# Mutating a minibinder against an SGNH/GDSL hydrolase

The target, an SGNH/GDSL hydrolase family protein from Pseudomonadota: MFACLIIGDSIGVGMSRAISDRYAGQCDKLVEERATASQILSWRSPNKFYGTTLLAVGSNDEPSRLLALKLTKLRQNIPTQRAIWILPYSRTRAYLINSIAVRFGDETLDLARFQSKDRIHPVDYREVAAVLLP

The starting 72-residue minibinder: SLSGLSPEERKKYVDAFVEKFFEEFADEFEEHGFTESEKEELREFMREQGKDYDEDELEKLKRLTFRVLFEN

The site is a helical surface where target Leu41, Leu66, Ala68 and Leu69 lie among polar Thr72, Gln76 and Asn77 and positively charged Arg65, Lys70, Lys73 and Arg103. All structures and effects on binding here come from computation, not experiment.

Each round mutates the baseline, the best design so far. Residues belong to the binder unless marked as the target's.

## Round 1: leucine 42 to isoleucine, tyrosine 53 to phenylalanine, glutamate 71 to methionine

Problem: How do three conservative or peripheral mutations fare?

Solution: The variant is predicted to bind far worse. It docks differently, and position 42 in helix 2 leaves the edge of target Leu66 and Leu69 for target Tyr95. In the loops, Phe53 lacks the hydroxyl for hydrogen bonding to target Lys73, and Met71 loses a glancing contact with target Arg103.

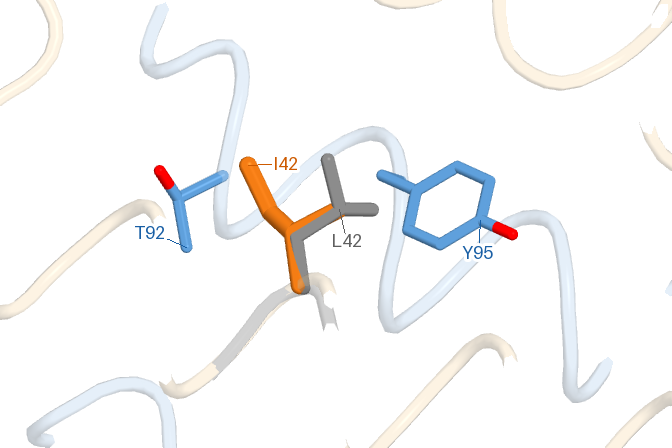
Leucine 42 to isoleucine near target Thr92 and Tyr95, with the old binder overlaid on the new pose (old side chain gray, new orange, target blue). In every panel, a dashed line is a polar contact in that particular model; only those that persist from model to model count as bonds in the text.

## Round 2: leucine 61 to glutamate, leucine 64 to alanine, arginine 67 to glutamine

Problem: What follows from remodelling helix 3?

Solution: These mutations are predicted to destabilize the complex greatly, leaving no reliable pose. Leu64 rests against target Leu69, Lys73 and Gln76, and Leu61 grazes that lysine. Losing their nonpolar surface may outweigh removing a positive charge near target Arg103.

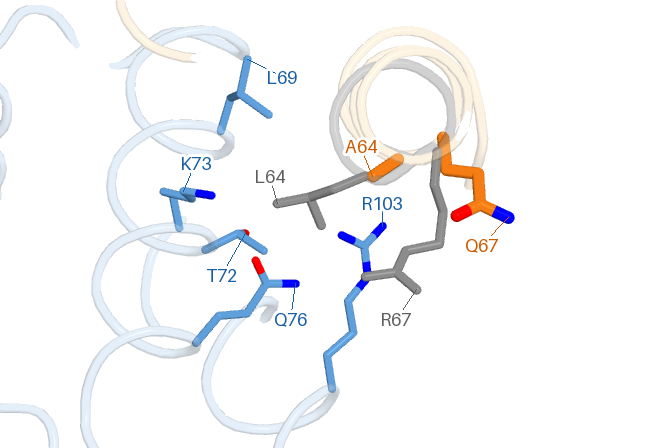
Leucine 64 to alanine and arginine 67 to glutamine, with target Leu69, Lys73, Gln76 and Arg103.

## Round 3: phenylalanine 45 to leucine

Problem: Can leucine replace this helix 2 ring?

Solution: Predicted binding is far worse, and the docking becomes uncertain. Phe45 spans target Leu69, Lys70 and Lys73. A broad ring suits the long carbon stems of lysines, and leucine probably covers too little of them.

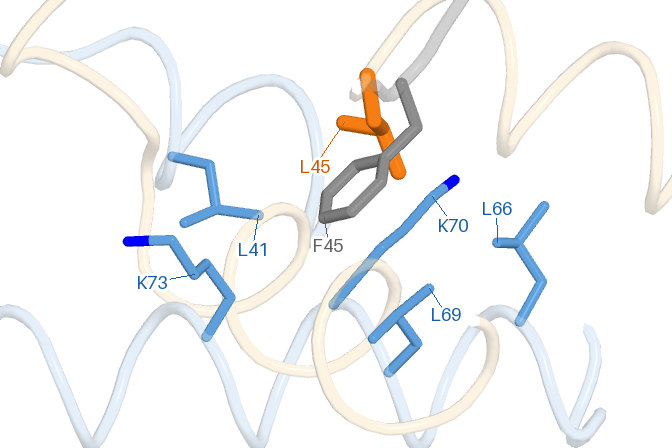
Phenylalanine 45 to leucine, overlaid on the earlier pose, with target Leu69, Lys70 and Lys73.

## Round 4: leucine 42 to phenylalanine

Problem: What does a larger side chain do here?

Solution: It is predicted to destabilize the complex severely, with no dependable pose. Leu42 only brushes target Leu66 and Leu69, so lost contacts explain little. The ring may not fit.

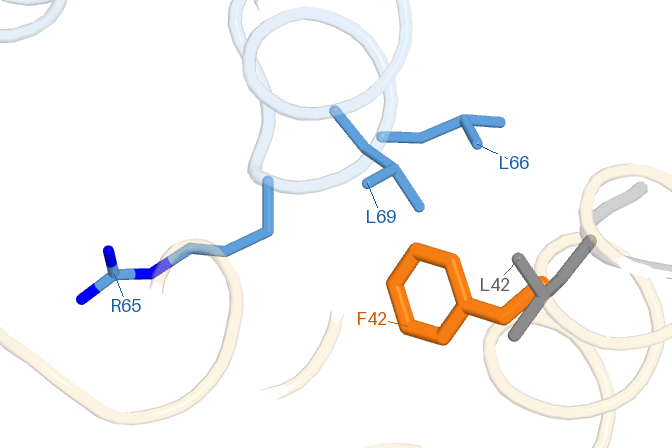
Leucine 42 to phenylalanine, with target Arg65, Leu66 and Leu69.

## Round 5: arginine 67 to glutamate

Problem: What does reversing this helix 3 charge do?

Solution: The variant is predicted to bind better and becomes the baseline. Arg67 sits near target Arg103, a like charge. Glu67 forms no lasting target contact, so the gain probably reflects relieved repulsion.

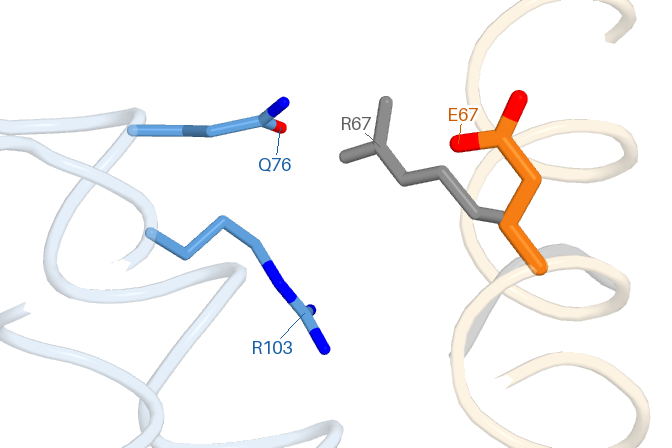
Arginine 67 to glutamate, with target Gln76 and Arg103.

## Round 6: phenylalanine 34 to leucine, glutamine 49 to isoleucine, leucine 64 to methionine

Problem: How do three aliphatic replacements fare?

Solution: Together they are predicted to bind far worse, with no convincing placement. In the baseline, loop residue Phe34 lies against target Arg65, Gln49 in helix 2 skims target Leu41, Lys73 and Asn77, and Leu64 meets target Lys73 and Gln76. Altered shapes could disturb any of these contacts.

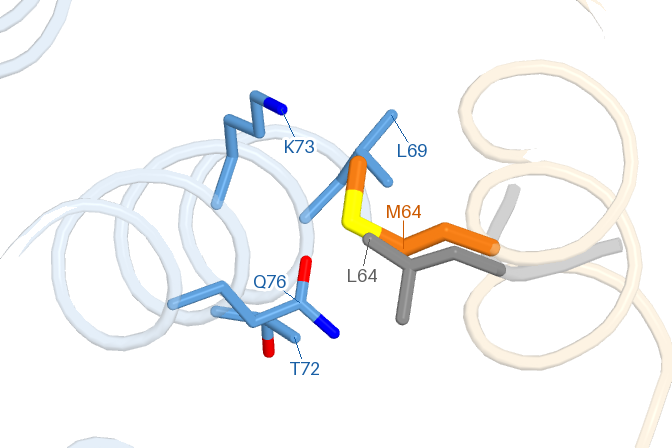
Leucine 64 to methionine, with target Leu69, Thr72, Lys73 and Gln76.

## Round 7: phenylalanine 22 to methionine, glycine 33 to lysine

Problem: What comes of changing helix 1 and the following loop?

Solution: The pair is predicted to stabilize the complex, and both carry forward. Where Gly33 hardly reaches target Arg65, Lys33 makes a backbone hydrogen bond to it. Tyr53 also settles against target Lys73, while position 22 stays off the interface. The loop may sit better, though neither mutation is tested alone.

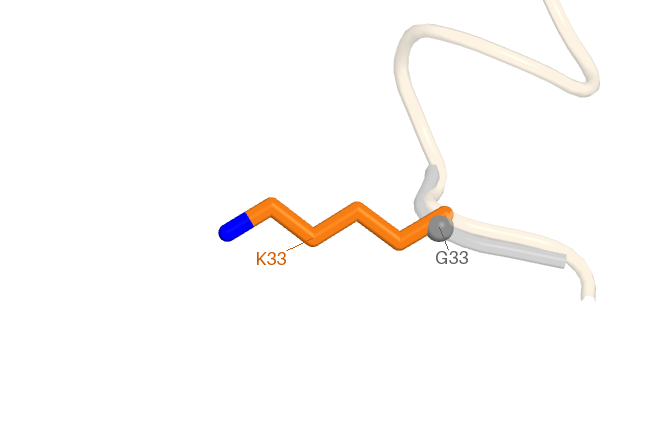
Glycine 33 to lysine, with no target residue close enough to draw.

## Round 8: lysine 33 to methionine, tyrosine 53 to serine, leucine 64 to serine

Problem: What do two serines and a methionine do?

Solution: They are predicted to destabilize the complex sharply. Met33 loses the backbone bond to target Arg65, and Ser53 lets go of target Lys73. Ser64 hydrogen bonds to target Gln76, apparently too little to replace leucine's packing. Glu38, Phe45 and Leu61 also lose contacts.

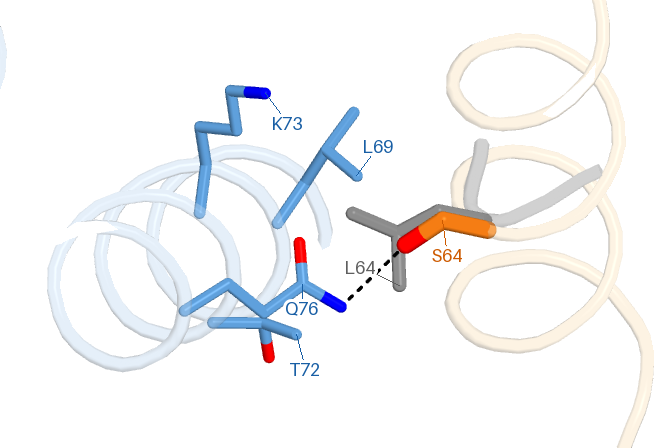
Leucine 64 to serine, with target Leu69, Thr72, Lys73 and Gln76.

## Round 9: leucine 42 to isoleucine

Problem: How does this mutation behave alone?

Solution: Again the design is predicted to bind far worse. Baseline Leu42 now sits against target Leu66, whereas Ile42 drifts toward target Tyr95. The shift breaks the salt bridges from Glu38 to target Arg65 and Glu41 to target Lys70. Since phenylalanine also fares poorly, leucine's particular shape seems to matter.

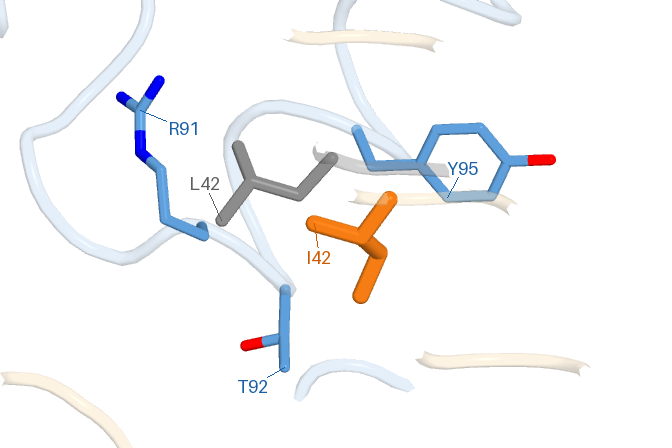
Leucine 42 to isoleucine near target Arg91, Thr92 and Tyr95, with the old binder overlaid on the new pose.

## Round 10: glutamate 41 to aspartate, phenylalanine 45 to leucine, leucine 69 to methionine

Problem: What happens when each side chain keeps its charge or nonpolar character?

Solution: Predicted binding is much worse, and no clear pose emerges. Glu41 in helix 2 reaches target Leu66 and Lys70, perhaps too far for aspartate. Leu69 in helix 3 contacts target Arg65 and Leu69. Given round 3, losing the Phe45 ring could suffice.

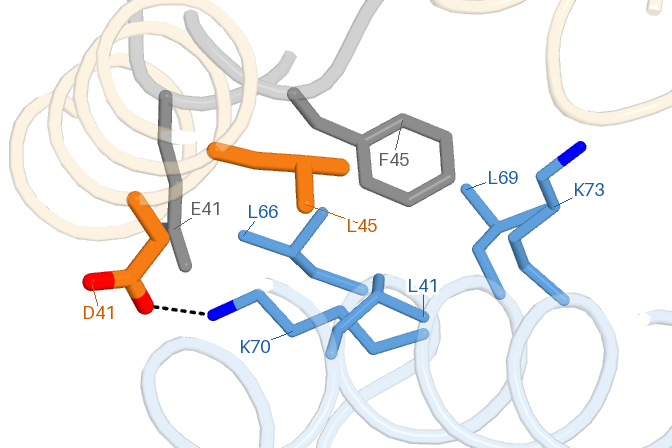
Phenylalanine 45 to leucine and glutamate 41 to aspartate, with target Leu66, Leu69, Lys70 and Lys73.

## Round 11: phenylalanine 34 to aspartate

Problem: Does an acid suit this loop position?

Solution: The mutation is predicted to destabilize the complex greatly. The binder docks another way, and Asp34 finds no stable partner. Phe34's ring against target Arg65 probably helps fix the orientation, which opposite charge alone does not ensure.

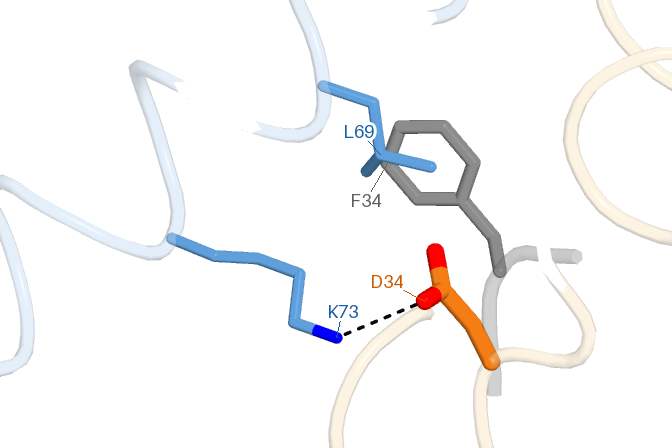
Phenylalanine 34 to aspartate, with target Leu69 and Lys73 and the old binder overlaid on the new pose.

## Round 12: phenylalanine 34 to aspartate, glutamate 41 to glutamine

Problem: What changes when glutamine accompanies that aspartate?

Solution: The pair is predicted to bind worse than the baseline, though less drastically than Asp34 alone. Asp34 now forms a salt bridge with target Arg65, but Glu38 loses its own and His32 its backbone bond. Neutral Gln41 gives up the bridge to target Lys70 and only grazes target Leu66. New packing by His32, Phe45 and Leu64 apparently cannot compensate.

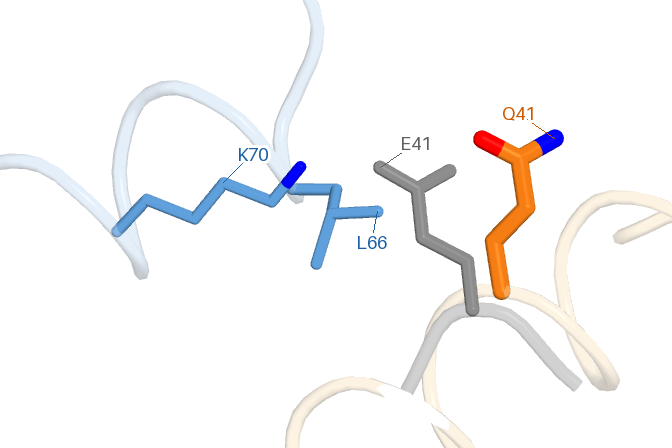
Glutamate 41 to glutamine, with target Leu66 and Lys70.

## Round 13: threonine 65 to tryptophan, leucine 69 to tyrosine

Problem: How does helix 3 take two aromatic rings?

Solution: A large destabilization of the complex is predicted, with no trustworthy pose. Both original residues contact target Leu69, and binder Leu69 also meets target Arg65. Rings may overcrowd this occupied surface.

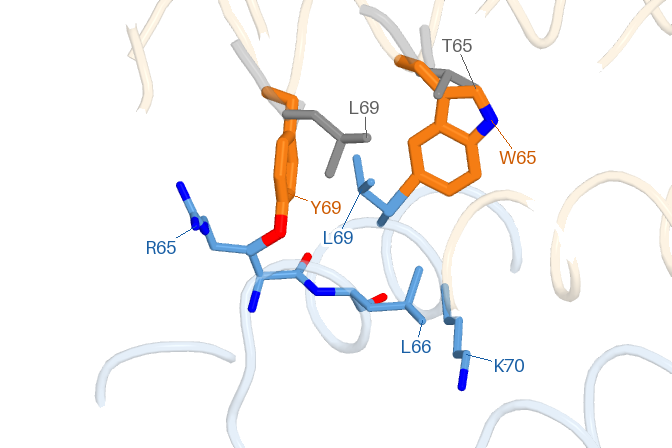
Leucine 69 to tyrosine and threonine 65 to tryptophan, with target Arg65, Leu66 and Leu69.

## Round 14: threonine 65 to serine, valine 68 to phenylalanine

Problem: What if one helix 3 residue shrinks and another grows?

Solution: The design is predicted to bind far worse, its placement unresolved. Val68 nestles against target Ala68, Leu69 and Thr72, where phenylalanine may be too bulky. Serine also lacks the methyl that Thr65 can offer target Leu69.

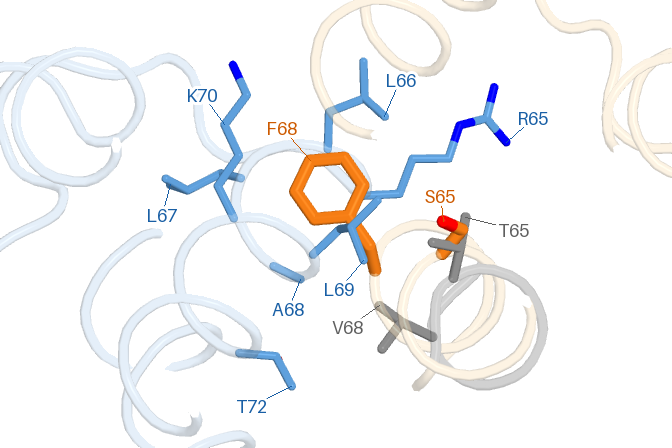
Valine 68 to phenylalanine and threonine 65 to serine, overlaid on the earlier pose, with target Ala68, Leu69 and Thr72.

## Round 15: phenylalanine 34 to asparagine, glutamate 38 to leucine, phenylalanine 45 to tyrosine

Problem: What does redistributing polar groups do?

Solution: It is predicted to destabilize the complex severely, and no pose is convincing. Target Arg65 loses both the Phe34 ring and its salt bridge partner in helix 2, Glu38. Tyr45 adds a hydroxyl to the ring beside target Leu41 and Leu69, with an effect that cannot be separated.

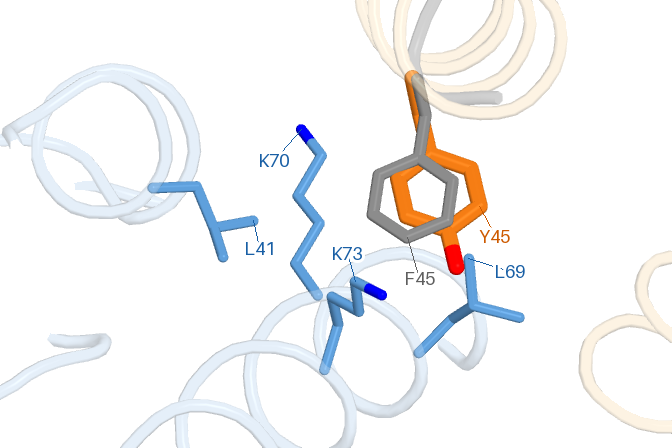
Phenylalanine 45 to tyrosine, with target Leu41, Leu69, Lys70 and Lys73.

## Round 16: arginine 10 to lysine, phenylalanine 25 to asparagine, phenylalanine 70 to leucine

Problem: What do these mutations in helices 1 and 3 do?

Solution: The trio is predicted to bind better and joins the baseline. None of these positions holds a persistent target contact before or after, and Gln49 even loses one with target Lys73. The contacts do not explain the gain.

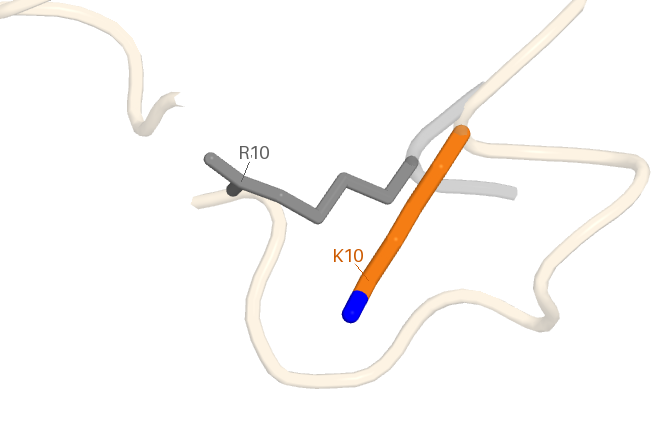
Arginine 10 to lysine, with no target residue close enough to draw.

## Round 17: glutamate 38 to aspartate, glutamate 41 to asparagine

Problem: What happens when both helix 2 glutamates are shortened?

Solution: Predicted binding becomes far worse. Asp38 keeps the salt bridge to target Arg65 but leaves target Leu66, and Asn41 loses the bridge to target Lys70. The pose shifts, costing Lys33, Leu42 and Phase45 contacts. Reach probably matters alongside charge.

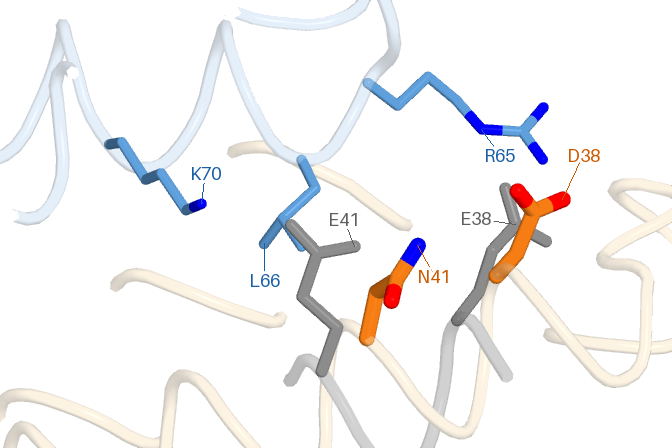
Glutamate 41 to asparagine and glutamate 38 to aspartate, with target Arg65, Leu66 and Lys70.

## Round 18: phenylalanine 34 to proline, glutamate 38 to lysine, leucine 61 to alanine

Problem: How do a proline, a charge reversal and a truncation combine?

Solution: They are predicted to destabilize the complex greatly, leaving the docking undetermined. Pro34 removes the ring from target Arg65, Lys38 likely repels that arginine, and Ala61 shortens a side chain resting on target Lys73.

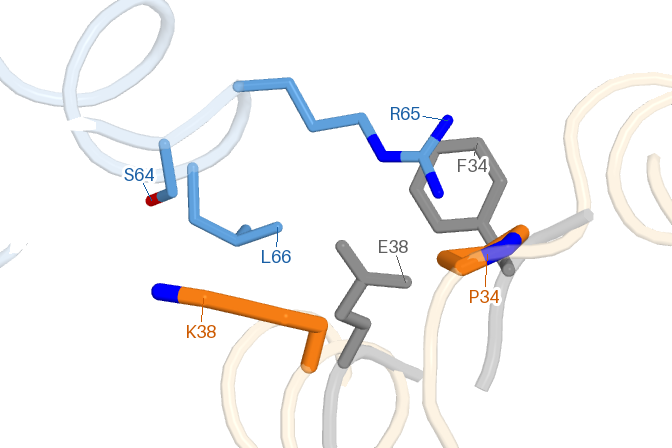
Glutamate 38 to lysine and phenylalanine 34 to proline, overlaid on the earlier pose, with target Ser64, Arg65 and Leu66.

## What this target wants

The best design combines the mutations of rounds 5, 7 and 16. It is predicted to bind far better than the start, with a confidently modelled interface.

Its sequence: SLSGLSPEEKKKYVDAFVEKFMEENADEFEEHKFTESEKEELREFMREQGKDYDEDELEKLKRLTFEVLLEN

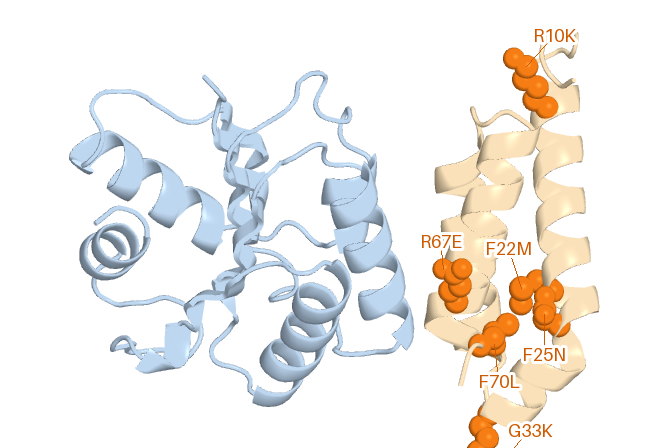
The final complex, target pale blue and binder pale orange, with side chains that differ from the start as orange spheres.

The predictions favor nonpolar side chains of specific shape: Phe34 against target Arg65, Leu42 against target Leu66, and Phe45 across target Leu69, Lys70 and Lys73. They also favor glutamate over arginine at position 67, near target Arg103. Single mutations support each of these preferences.

Combined mutations suggest keeping long acids at 38 and 41 for target Arg65 and Lys70, Tyr53 for hydrogen bonding to target Lys73, and aliphatic Leu61, Leu64, Val68 and Leu69 along helix 3. The backbones of His32 and Lys33 complete the hold on target Arg65.

The predictions disfavor shrinking the interface rings, reshaping Leu42, shortening or neutralizing the two glutamates, crowding helix 3's contact face with aromatics, and pointing positive side chains at the target's arginines.